# Fitting an antibody to a HARE-type helix-turn-helix domain

The binder covers a largely helical surface of an HTH HARE-type domain-containing protein from the Parcubacteria group. Its heavy chain lies over a helix bearing exposed aromatic side chains, while its light chain reaches across a short strand to a long helix near the C-terminus. All structures and binding outcomes here come from computation, not experiment.

The target sequence is: MTKKLSFSDAAYEILRQTNEALSSVELVDIALLKGLIETKGKTPEATMWSVLYLEGQRNGTKSRFILIGKDKWALSEWGKETIQVEIEKYNKDTQEIQLKI

The starting antibody Fv is: VH: DVQLQESGPSLVKPSQTLSLTCSVTGDSVSWLLWSWIRKFPGNRLEYMGFVLHGDETDYNPSLKSRISITRDTSKNQYYLDLNSVTTEDTATYYCANNMLEYWGQGTLVTVSA VL: DIVLTQSPATLSVTPGNSVSLSCRASQSILFRLHWYQQKSHESPRLLIKYYKTLASGIPSRFSGSGSGTDFTLSINSVETEDFGMYFCQQSIELPPTFGGGTKLEIK

Backbone model:
Amino acid sequence: MTKKLSFSDAAYEILRQTNEALSSVELVDIALLKGLIETKGKTPEATMWSVLYLEGQRNGTKSRFILIGKDKWALSEWGKETIQVEIEKYNKDTQEIQLKI
Amino acid sequence: DVQLQESGPSLVKPSQTLSLTCSVTGDSVSWLLWSWIRKFPGNRLEYMGFVLHGDETDYNPSLKSRISITRDTSKNQYYLDLNSVTTEDTATYYCANNMLEYWGQGTLVTVSA
Amino acid sequence: DIVLTQSPATLSVTPGNSVSLSCRASQSILFRLHWYQQKSHESPRLLIKYYKTLASGIPSRFSGSGSGTDFTLSINSVETEDFGMYFCQQSIELPPTFGGGTKLEIK
Repeated sequence: MTKKLSFSDAAYEILRQTNEALSSVELVDIALLKGLIETKGKTPEATMWSVLYLEGQRNGTKSRFILIGKDKWALSEWGKETIQVEIEKYNKDTQEIQLKI
Repeated sequence: DVQLQESGPSLVKPSQTLSLTCSVTGDSVSWLLWSWIRKFPGNRLEYMGFVLHGDETDYNPSLKSRISITRDTSKNQYYLDLNSVTTEDTATYYCANNMLEYWGQGTLVTVSA
Repeated sequence: DIVLTQSPATLSVTPGNSVSLSCRASQSILFRLHWYQQKSHESPRLLIKYYKTLASGIPSRFSGSGSGTDFTLSINSVETEDFGMYFCQQSIELPPTFGGGTKLEIK
């Protein structure tokens, strides 16, 4: 019997194991590849984004997720030092894309 | 990069509905979260609310009975309707993206008889 | 709602000098504090996200520090283009709230 996870629980497991910030697109892709979720809609990445955002806003300081870019998610449990490293990485990656354009 | 532009009337009479449009380029209003913020005379900023994927909304409790935020994904626009305005609703209105990183230029709406 | 109290309300400074602006939260917001600049006739501009990380394109003379309830924006060697309003904003819970602002003006 295969149990599927909620979108937020799948995202938590993926982030906990990869230990790096990921987009909702990446989270959905990995979750589907690993068989953790199933999708009924046409835009599962938008569903993932919304689910993670709403959980965060409903739980305040107890939220498992922190949005560090437009669509880049980190775990609160990583702690502020690790999360700041991921934010700086996101900023650097964004600057490199802009320079190439 | 995302660009946002507010449009709508600059003068609204008391008791009327204030209706504003935000036109978005560089991203789609079909996903993420899209916000309205206003700045009162005297520089006080107030977050008004957002619209999210699936048309889910969340509004500042101070505005809950009067505010509606909607979107039209085919035009890549989202809208603010604020009902029953008074002179206390005179402010500069901004639309902004999900991290409040990109803001429109703002539009001054004066509520006056 | 979480109240953010900014001080001072107005700060007069001669270009070249350094300043610090305070933002104090009514309860812990951990590190989820952001800073914005708004010059006359412009929209707000994100300066610092998550208490200390500069947004893209922001000069290194800006820096942020603090955590929990007490946060500081520092400007090292103020330039004439830096005059305007500065706001802090919390993102830990809805509704997001802003501080009352600090006006940075020429002395």

H: and L: mark the binder's heavy and light chains, each numbered sequentially; unprefixed residues belong to the target. Each variant is built on and compared with the parent, the best design so far.

## H:Trp31→Asn, H:Phe50→Leu, L:Leu54→Pro, L:Leu94→Met

H:Trp31 rests on Ala46 and Asp71, H:Phe50 on Tyr53, and L:Leu94 on Gln57. The L:Leu54 backbone hydrogen-bonds to Asn91. What happens to binding with these replacements?

It probably deteriorates sharply, and the parent stays. No reliable pose emerges. Losing two aromatic surfaces or constraining the backbone with proline could each be responsible.

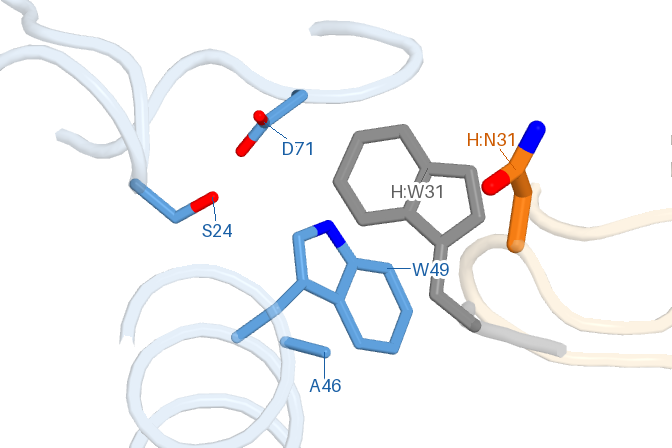
H:Trp31→Asn near Ala46, Trp49 and Asp71, with the old side chain gray, the new one orange and target residues blue. These views use one predicted model apiece and draw its polar contacts as dashes; the description keeps to bonds found in a majority of the models.

## H:Leu33→Ala, H:Met99→Leu, L:Leu30→Glu, L:Glu93→Ile

H:Leu33 contacts Trp49 and Tyr53, H:Met99 contacts Leu67 and Gly69, and L:Leu30 meets Thr61. L:Glu93 grazes Gln57. How does this set change affinity?

It probably lowers it greatly, so the set is dropped. The complex cannot be modelled with confidence, leaving the cause open.

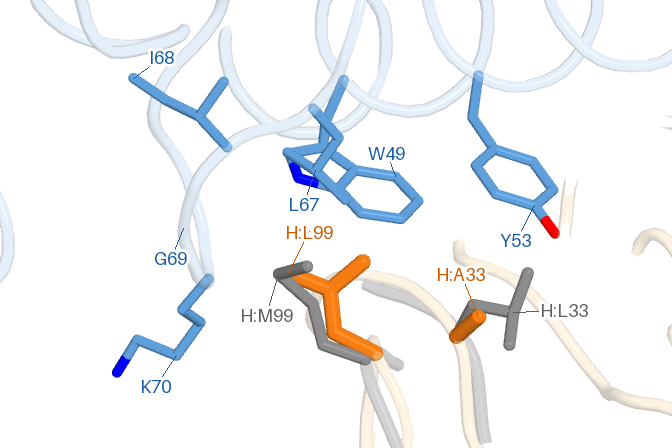
H:Met99→Leu and H:Leu33→Ala, overlaid on the parent's pose near Trp49, Tyr53 and Leu67.

## H:Leu33→Val, H:Glu56→Leu, L:Tyr51→Leu

H:Leu33 lies against Trp49 and Tyr53, H:Glu56 brushes Leu54, and L:Tyr51 leans on Gln84. Is this variant a stronger binder than the parent?

No, it is predicted to be much weaker and is discarded. Without a dependable pose, no single replacement can be blamed.

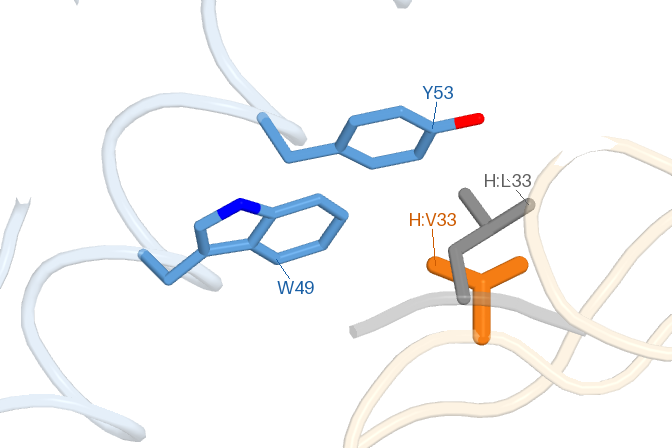
H:Leu33→Val beside Trp49 and Tyr53.

## H:Leu33→Ala, H:Asp58→Tyr, H:Met99→Leu, L:Arg32→Leu

H:Leu33 meets Trp49 and Tyr53, H:Met99 covers Leu67 and Gly69, and L:Arg32 touches Ile66. H:Asp58 has no lasting contact. Do these replacements disrupt association?

No, association is predicted to improve, and this variant becomes the parent. H:Ala33 and H:Leu99 keep their predecessors' partners, L:Leu32 only skims Ile66, and H:Tyr58 makes no steady contact. L:Tyr50 shifts from Ile66 to Ile68, L:Thr53 gains a hydrogen bond to Glu88, and H:Asn98 loses one to the Lys70 backbone.

Removing a charge beside hydrophobic Ile66 may help, though no replacement is isolated. H:Ala33 and H:Leu99 also appeared in an earlier variant, so that setback likely involved its light-chain replacements.

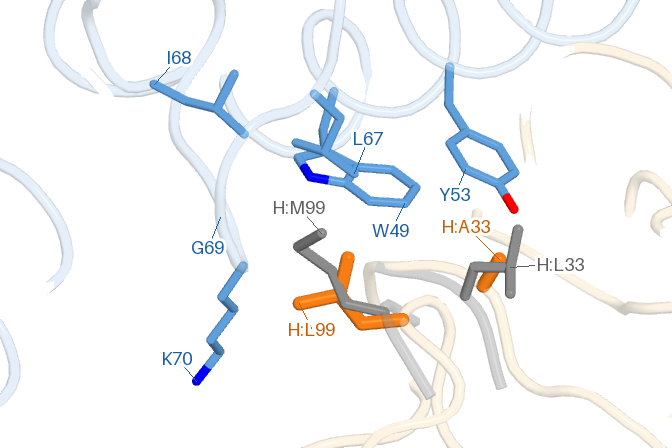
H:Met99→Leu and H:Leu33→Ala near Trp49, Tyr53, Leu67 and Gly69.

## H:Trp31→Met, H:Leu32→Gly, L:Leu94→Tyr

H:Trp31 now covers Ala46, Lys70 and Asp71, H:Leu32 touches Trp49 and Lys70, and L:Leu94 meets Gln57. In short, how do these replacements change binding?

They are expected to boost it, and all are carried forward. H:Met31 keeps only Ala46, and H:Gly32 hardly reaches Trp49. L:Tyr94 retains Gln57 and hydrogen-bonds to Tyr53, while H:Phe50 and H:Tyr58 also settle against Gln57. This aromatic cluster may outweigh the lost packing.

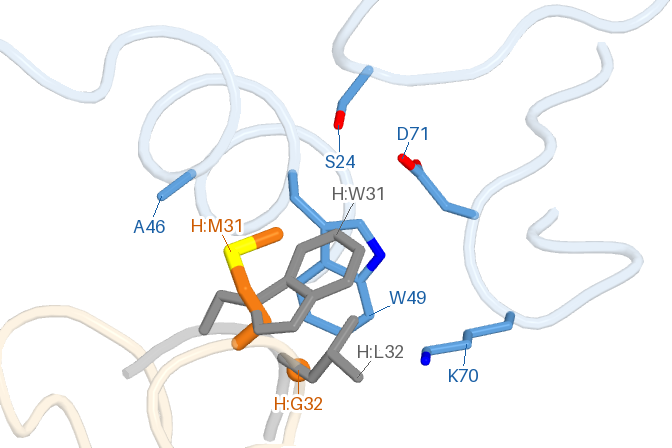
H:Trp31→Met and H:Leu32→Gly near Ala46, Trp49, Lys70 and Asp71.

## L:Thr53→Tyr

L:Thr53 hydrogen-bonds to Gln84 and Glu88 and nestles against Ile87 and Asn91. What happens to binding with tyrosine here?

It probably deteriorates severely, so threonine stays. The ring packs against Ile87, Glu88 and Asn91 but makes neither hydrogen bond. L:Tyr50 also loses its backbone bond to Gln84, although L:Tyr51 gains a bond to that residue. Threonine apparently holds its hydroxyl at the right distance from the helix, whereas tyrosine reaches too far.

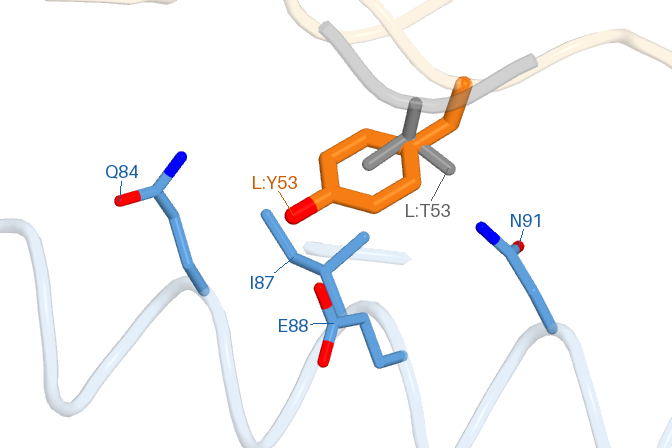
L:Thr53→Tyr beside Gln84, Ile87, Glu88 and Asn91.

## H:Asn98→Pro, L:Leu32→Asn, L:Ser56→Gly

H:Asn98 touches Trp49, L:Leu32 now packs against Ile66, and L:Ser56 hydrogen-bonds to Gln98. How does this combination change affinity?

It probably lowers it, and the parent stands. H:Pro98 keeps Trp49, but both light-chain positions lose contact. H:Glu56 gains a salt bridge to Arg58, while the bond from L:Thr53 to Glu88 disappears. The light-chain losses plausibly dominate, though proline may contribute.

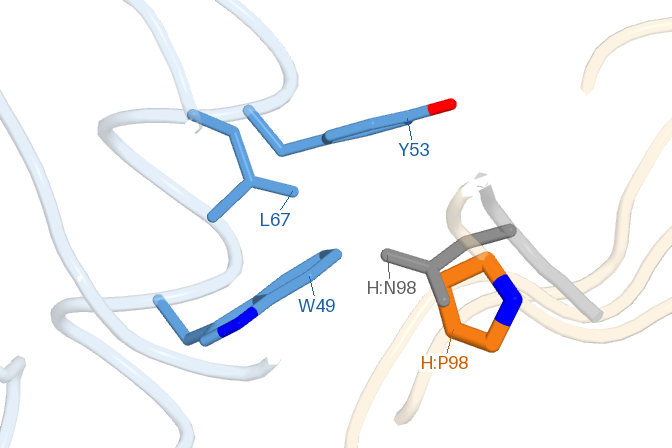
H:Asn98→Pro near Trp49, Tyr53 and Leu67.

## H:Gly32→Arg, H:Leu52→Met, H:Leu99→Asp, L:Phe31→Val

H:Gly32 skims Trp49, H:Leu52 contacts Ser50 and Leu54, and H:Leu99 covers Leu67 and Gly69. L:Phe31 spans Ile66, Lys80 and Ile83. Does this variant bind more strongly than the parent?

No, it is predicted to be far weaker and is set aside. H:Arg32 packs against Trp49, and H:Met52 adds Trp49 and Tyr53. However, H:Asp99 leaves Leu67, and L:Val31 keeps only Lys80. Uncovering these hydrophobic patches, with a charge placed beside one, likely outweighs the gains.

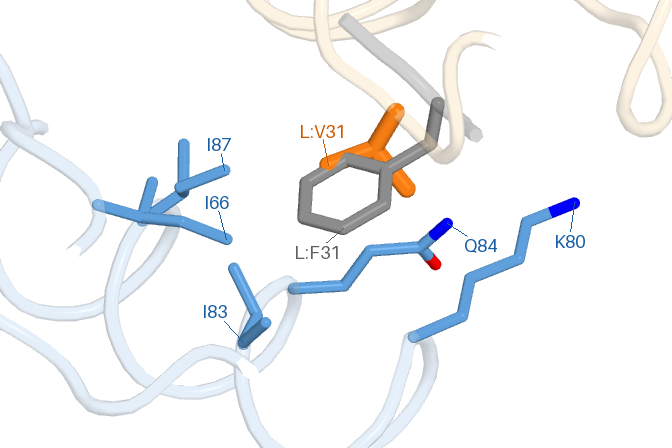
L:Phe31→Val near Ile66, Lys80 and Ile83.

## H:Gly32→Ile, H:Ala33→Lys, H:His53→Leu

H:Gly32 lies just within reach of Trp49, H:Ala33 meets Trp49 and Tyr53, and H:His53 touches Ala46. Do these replacements disrupt association?

Yes, the predicted disruption is severe, and none is kept. No trustworthy pose results. A long, charged lysine may fit poorly against the two rings, but its effect is not separable from the others.

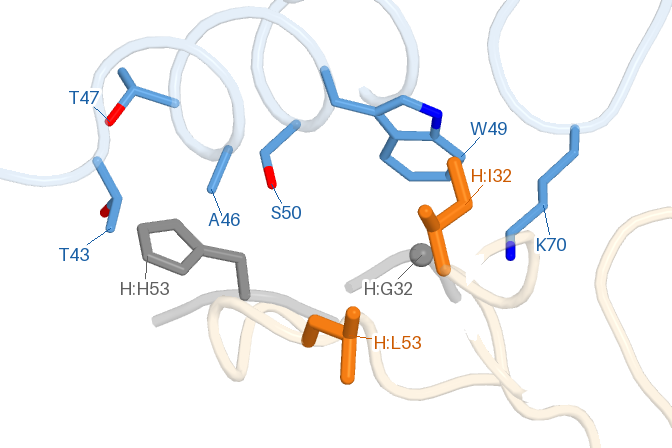
H:His53→Leu and H:Gly32→Ile, overlaid on the parent's pose near Ala46, Trp49 and Ser50.

## L:Glu93→Asn

L:Glu93 only brushes Gly60 and Thr61. Briefly, how does asparagine change binding?

It is expected to leave binding about as it is, and the parent is retained. Asparagine makes the same glancing contacts, suggesting that the charge matters little at this edge.

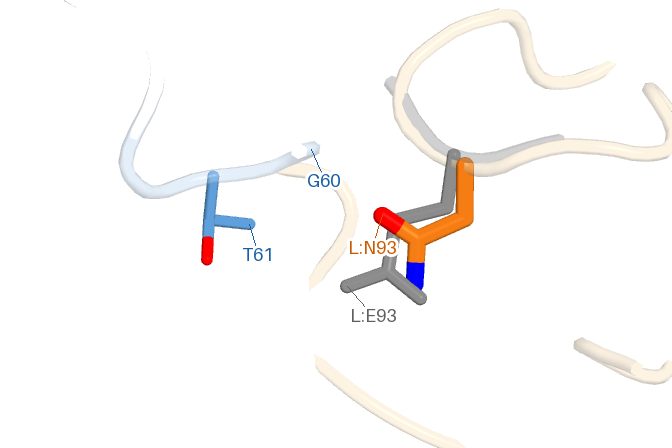
L:Glu93→Asn beside Gly60 and Thr61.

## L:Tyr94→Leu

L:Tyr94 hydrogen-bonds to Tyr53 and lies against Gln57. What happens to binding when leucine returns?

It probably deteriorates, so tyrosine remains. Leucine keeps Gln57 but has no hydroxyl for Tyr53, and H:Phe50 and H:Tyr58 both lose Gln57. This reversal isolates a contribution from L:Tyr94, which seems both to bond to the target and to organize the neighboring rings.

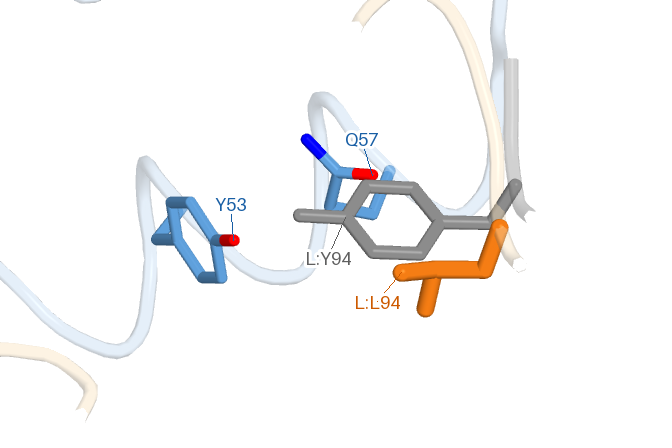
L:Tyr94→Leu beside Tyr53 and Gln57.

## L:Tyr50→Glu

L:Tyr50 hydrogen-bonds to the Leu67 backbone, packs against Ile68 and Ile87, and bonds to Gln84 through its own backbone. How does glutamate change affinity?

It probably lowers it drastically and is rejected. No convincing pose is found. Tyrosine bridges the strand and the long helix, whereas glutamate would presumably put a charge between two isoleucines without replacing the ring's packing.

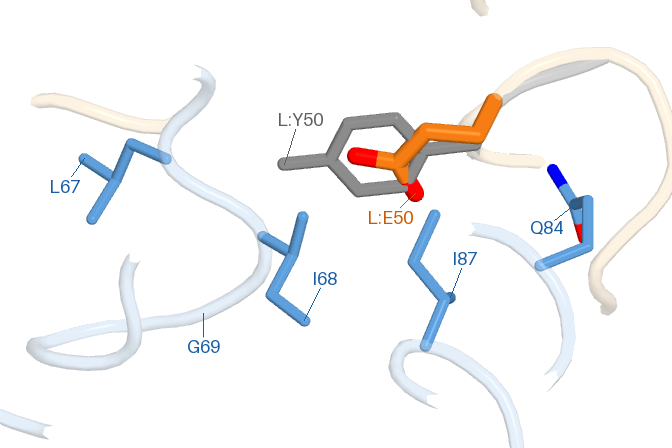
L:Tyr50→Glu, overlaid on the parent's pose near Leu67, Ile68, Gln84 and Ile87.

## H:Leu99→Gly, L:Ser28→Phe, L:Lys49→Ser

H:Leu99 covers Leu67 and Gly69, L:Ser28 grazes Thr61, and the framework residue L:Lys49 hydrogen-bonds to Asn91. Is this variant stronger than the parent?

No, its predicted binding is weaker, and the parent stays. H:Gly99 and L:Ser49 lose their partners, while L:Phe28 still only grazes Thr61. L:Tyr50 also loses Ile68, and L:Thr53 its bond to Glu88. The two shortened side chains likely surrender more than a new bond from L:Tyr51 to Lys80 repays.

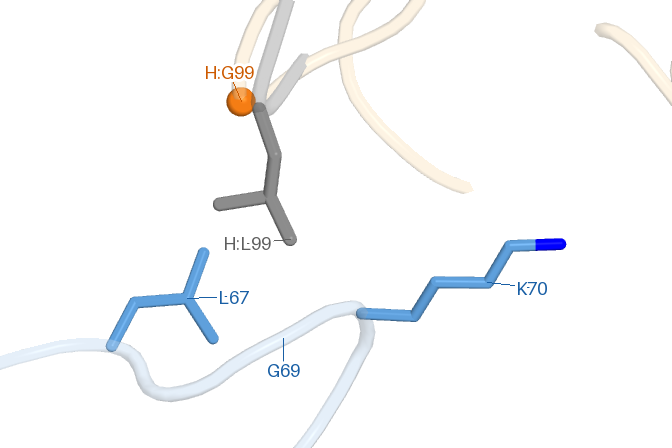
H:Leu99→Gly near Leu67, Gly69 and Lys70.

## L:Phe31→Trp

L:Phe31 sits against Ile66, Lys80 and Ile83. Does tryptophan disrupt association?

Yes, it is predicted to do so strongly, and phenylalanine is retained. Tryptophan keeps all these partners and adds Ile87, so the contacts do not explain the loss. The larger ring may fit with strain.

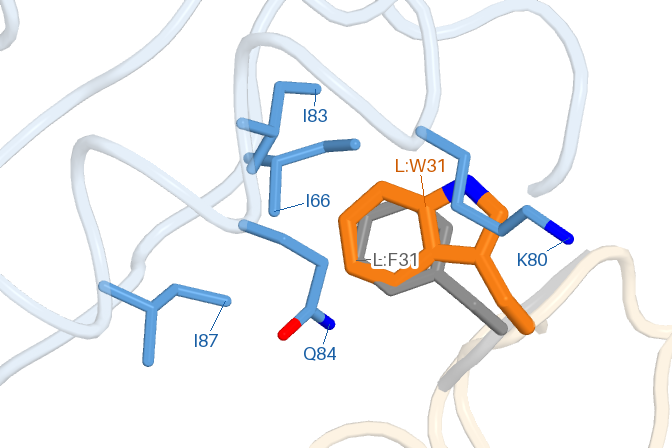
L:Phe31→Trp among Ile66, Lys80, Ile83 and Ile87.

## H:His53→Ile, H:Asn98→Trp, L:Ile92→Leu

H:His53 meets Ala46, H:Asn98 meets Trp49, and L:Ile92 rests on Gly60 and Thr61. How does this set change binding?

It is expected to erode binding badly and is dropped. The pose is too uncertain to interpret, although crowding between H:Trp98 and Trp49 is one possibility.

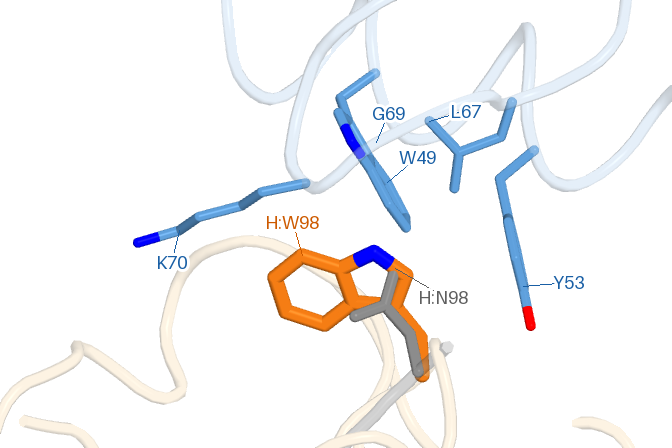
H:Asn98→Trp near Trp49, Tyr53 and Leu67.

## H:Phe50→Ile, H:Leu99→Val, L:Leu32→Val

H:Phe50 spans Tyr53, Leu54 and Gln57, H:Leu99 covers Leu67 and Gly69, and L:Leu32 touches Ile66. What happens to binding with these replacements?

It probably deteriorates greatly, leaving the parent in place. H:Ile50 keeps only Tyr53, H:Val99 merely skims the strand, and L:Val32 loses Ile66. All remain hydrophobic, but these smaller, beta-branched side chains apparently lack the necessary reach.

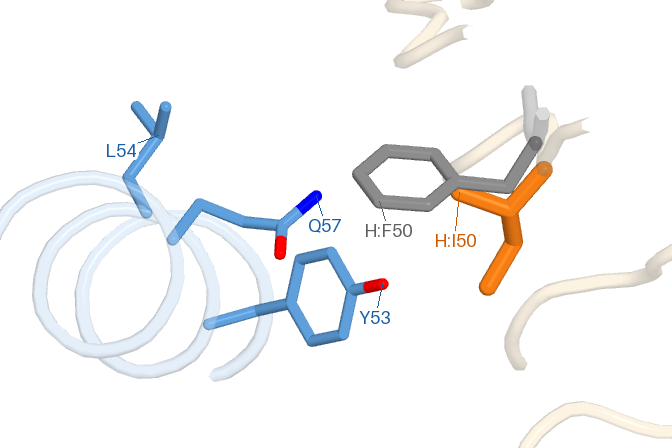
H:Phe50→Ile beside Tyr53, Leu54 and Gln57.

## H:Asn98→Ala

H:Asn98 lies against Trp49 without hydrogen-bonding to the target. How does alanine change affinity?

It probably raises it, and the replacement is kept. Alanine touches both Trp49 and Tyr53, and L:Tyr94 now packs against Tyr53 as well. A methyl group likely suits this aromatic surface better than an amide with no target bonding partner. The variants carrying bulky tryptophan or rigid proline here are consistent with a tight site, though both had other changes.

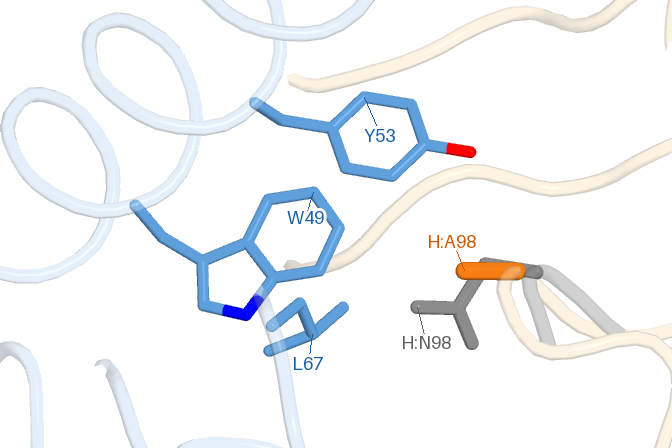
H:Asn98→Ala near Trp49, Tyr53 and Leu67.

## What the target asks of a binder

The H:Asn98→Ala variant is the best design overall, with a confidently modelled interface and predicted binding far better than the start's. It also carries H:Met31, H:Gly32, H:Ala33, H:Tyr58, H:Leu99, L:Leu32 and L:Tyr94.

Its sequence is: VH: DVQLQESGPSLVKPSQTLSLTCSVTGDSVSMGAWSWIRKFPGNRLEYMGFVLHGDETYYNPSLKSRISITRDTSKNQYYLDLNSVTTEDTATYYCANALLEYWGQGTLVTVSA VL: DIVLTQSPATLSVTPGNSVSLSCRASQSILFLLHWYQQKSHESPRLLIKYYKTLASGIPSRFSGSGSGTDFTLSINSVETEDFGMYFCQQSIEYPPTFGGGTKLEIK

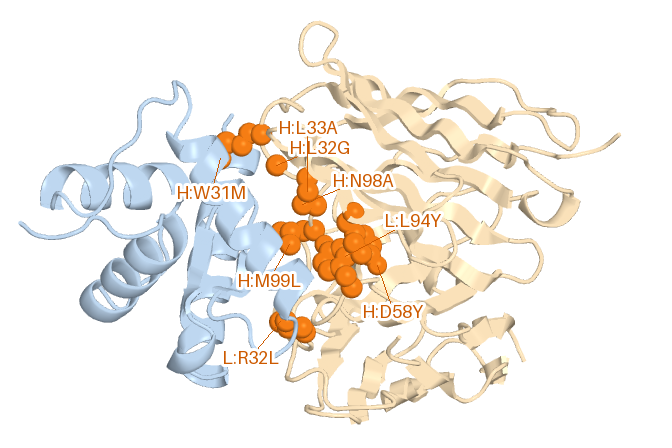
The final complex, with the target pale blue, the binder pale orange and side chains that differ from the start as orange spheres.

Against Trp49 and Tyr53, the predictions favor small nonpolar side chains: alanine at H:98 and, less directly supported, at H:33. Around Tyr53 and Gln57 they favor aromatic rings, with L:Tyr94 supplying a hydrogen bond and H:Phe50 and H:Tyr58 packing alongside.

Along the strand, they favor leucine's reach at H:99 and L:32, although these positions were only changed in combination. Between the strand and the long helix, the preferred residues are L:Phe31 and L:Tyr50. The helix's polar face suits compact L:Thr53, bonded to Gln84 and Glu88, while L:Lys49 and L:Ser56 reach Asn91 and Gln98. Salt bridges from H:Asp27 to Lys70 and H:Glu56 to Arg58 complete the modelled interface, and L:93 tolerates a neutral amide.

The predictions argue against placing charge on the hydrophobic patches, shortening side chains that reach the strand, and enlarging L:Phe31 or L:Thr53, even when the larger residue touches more of the target.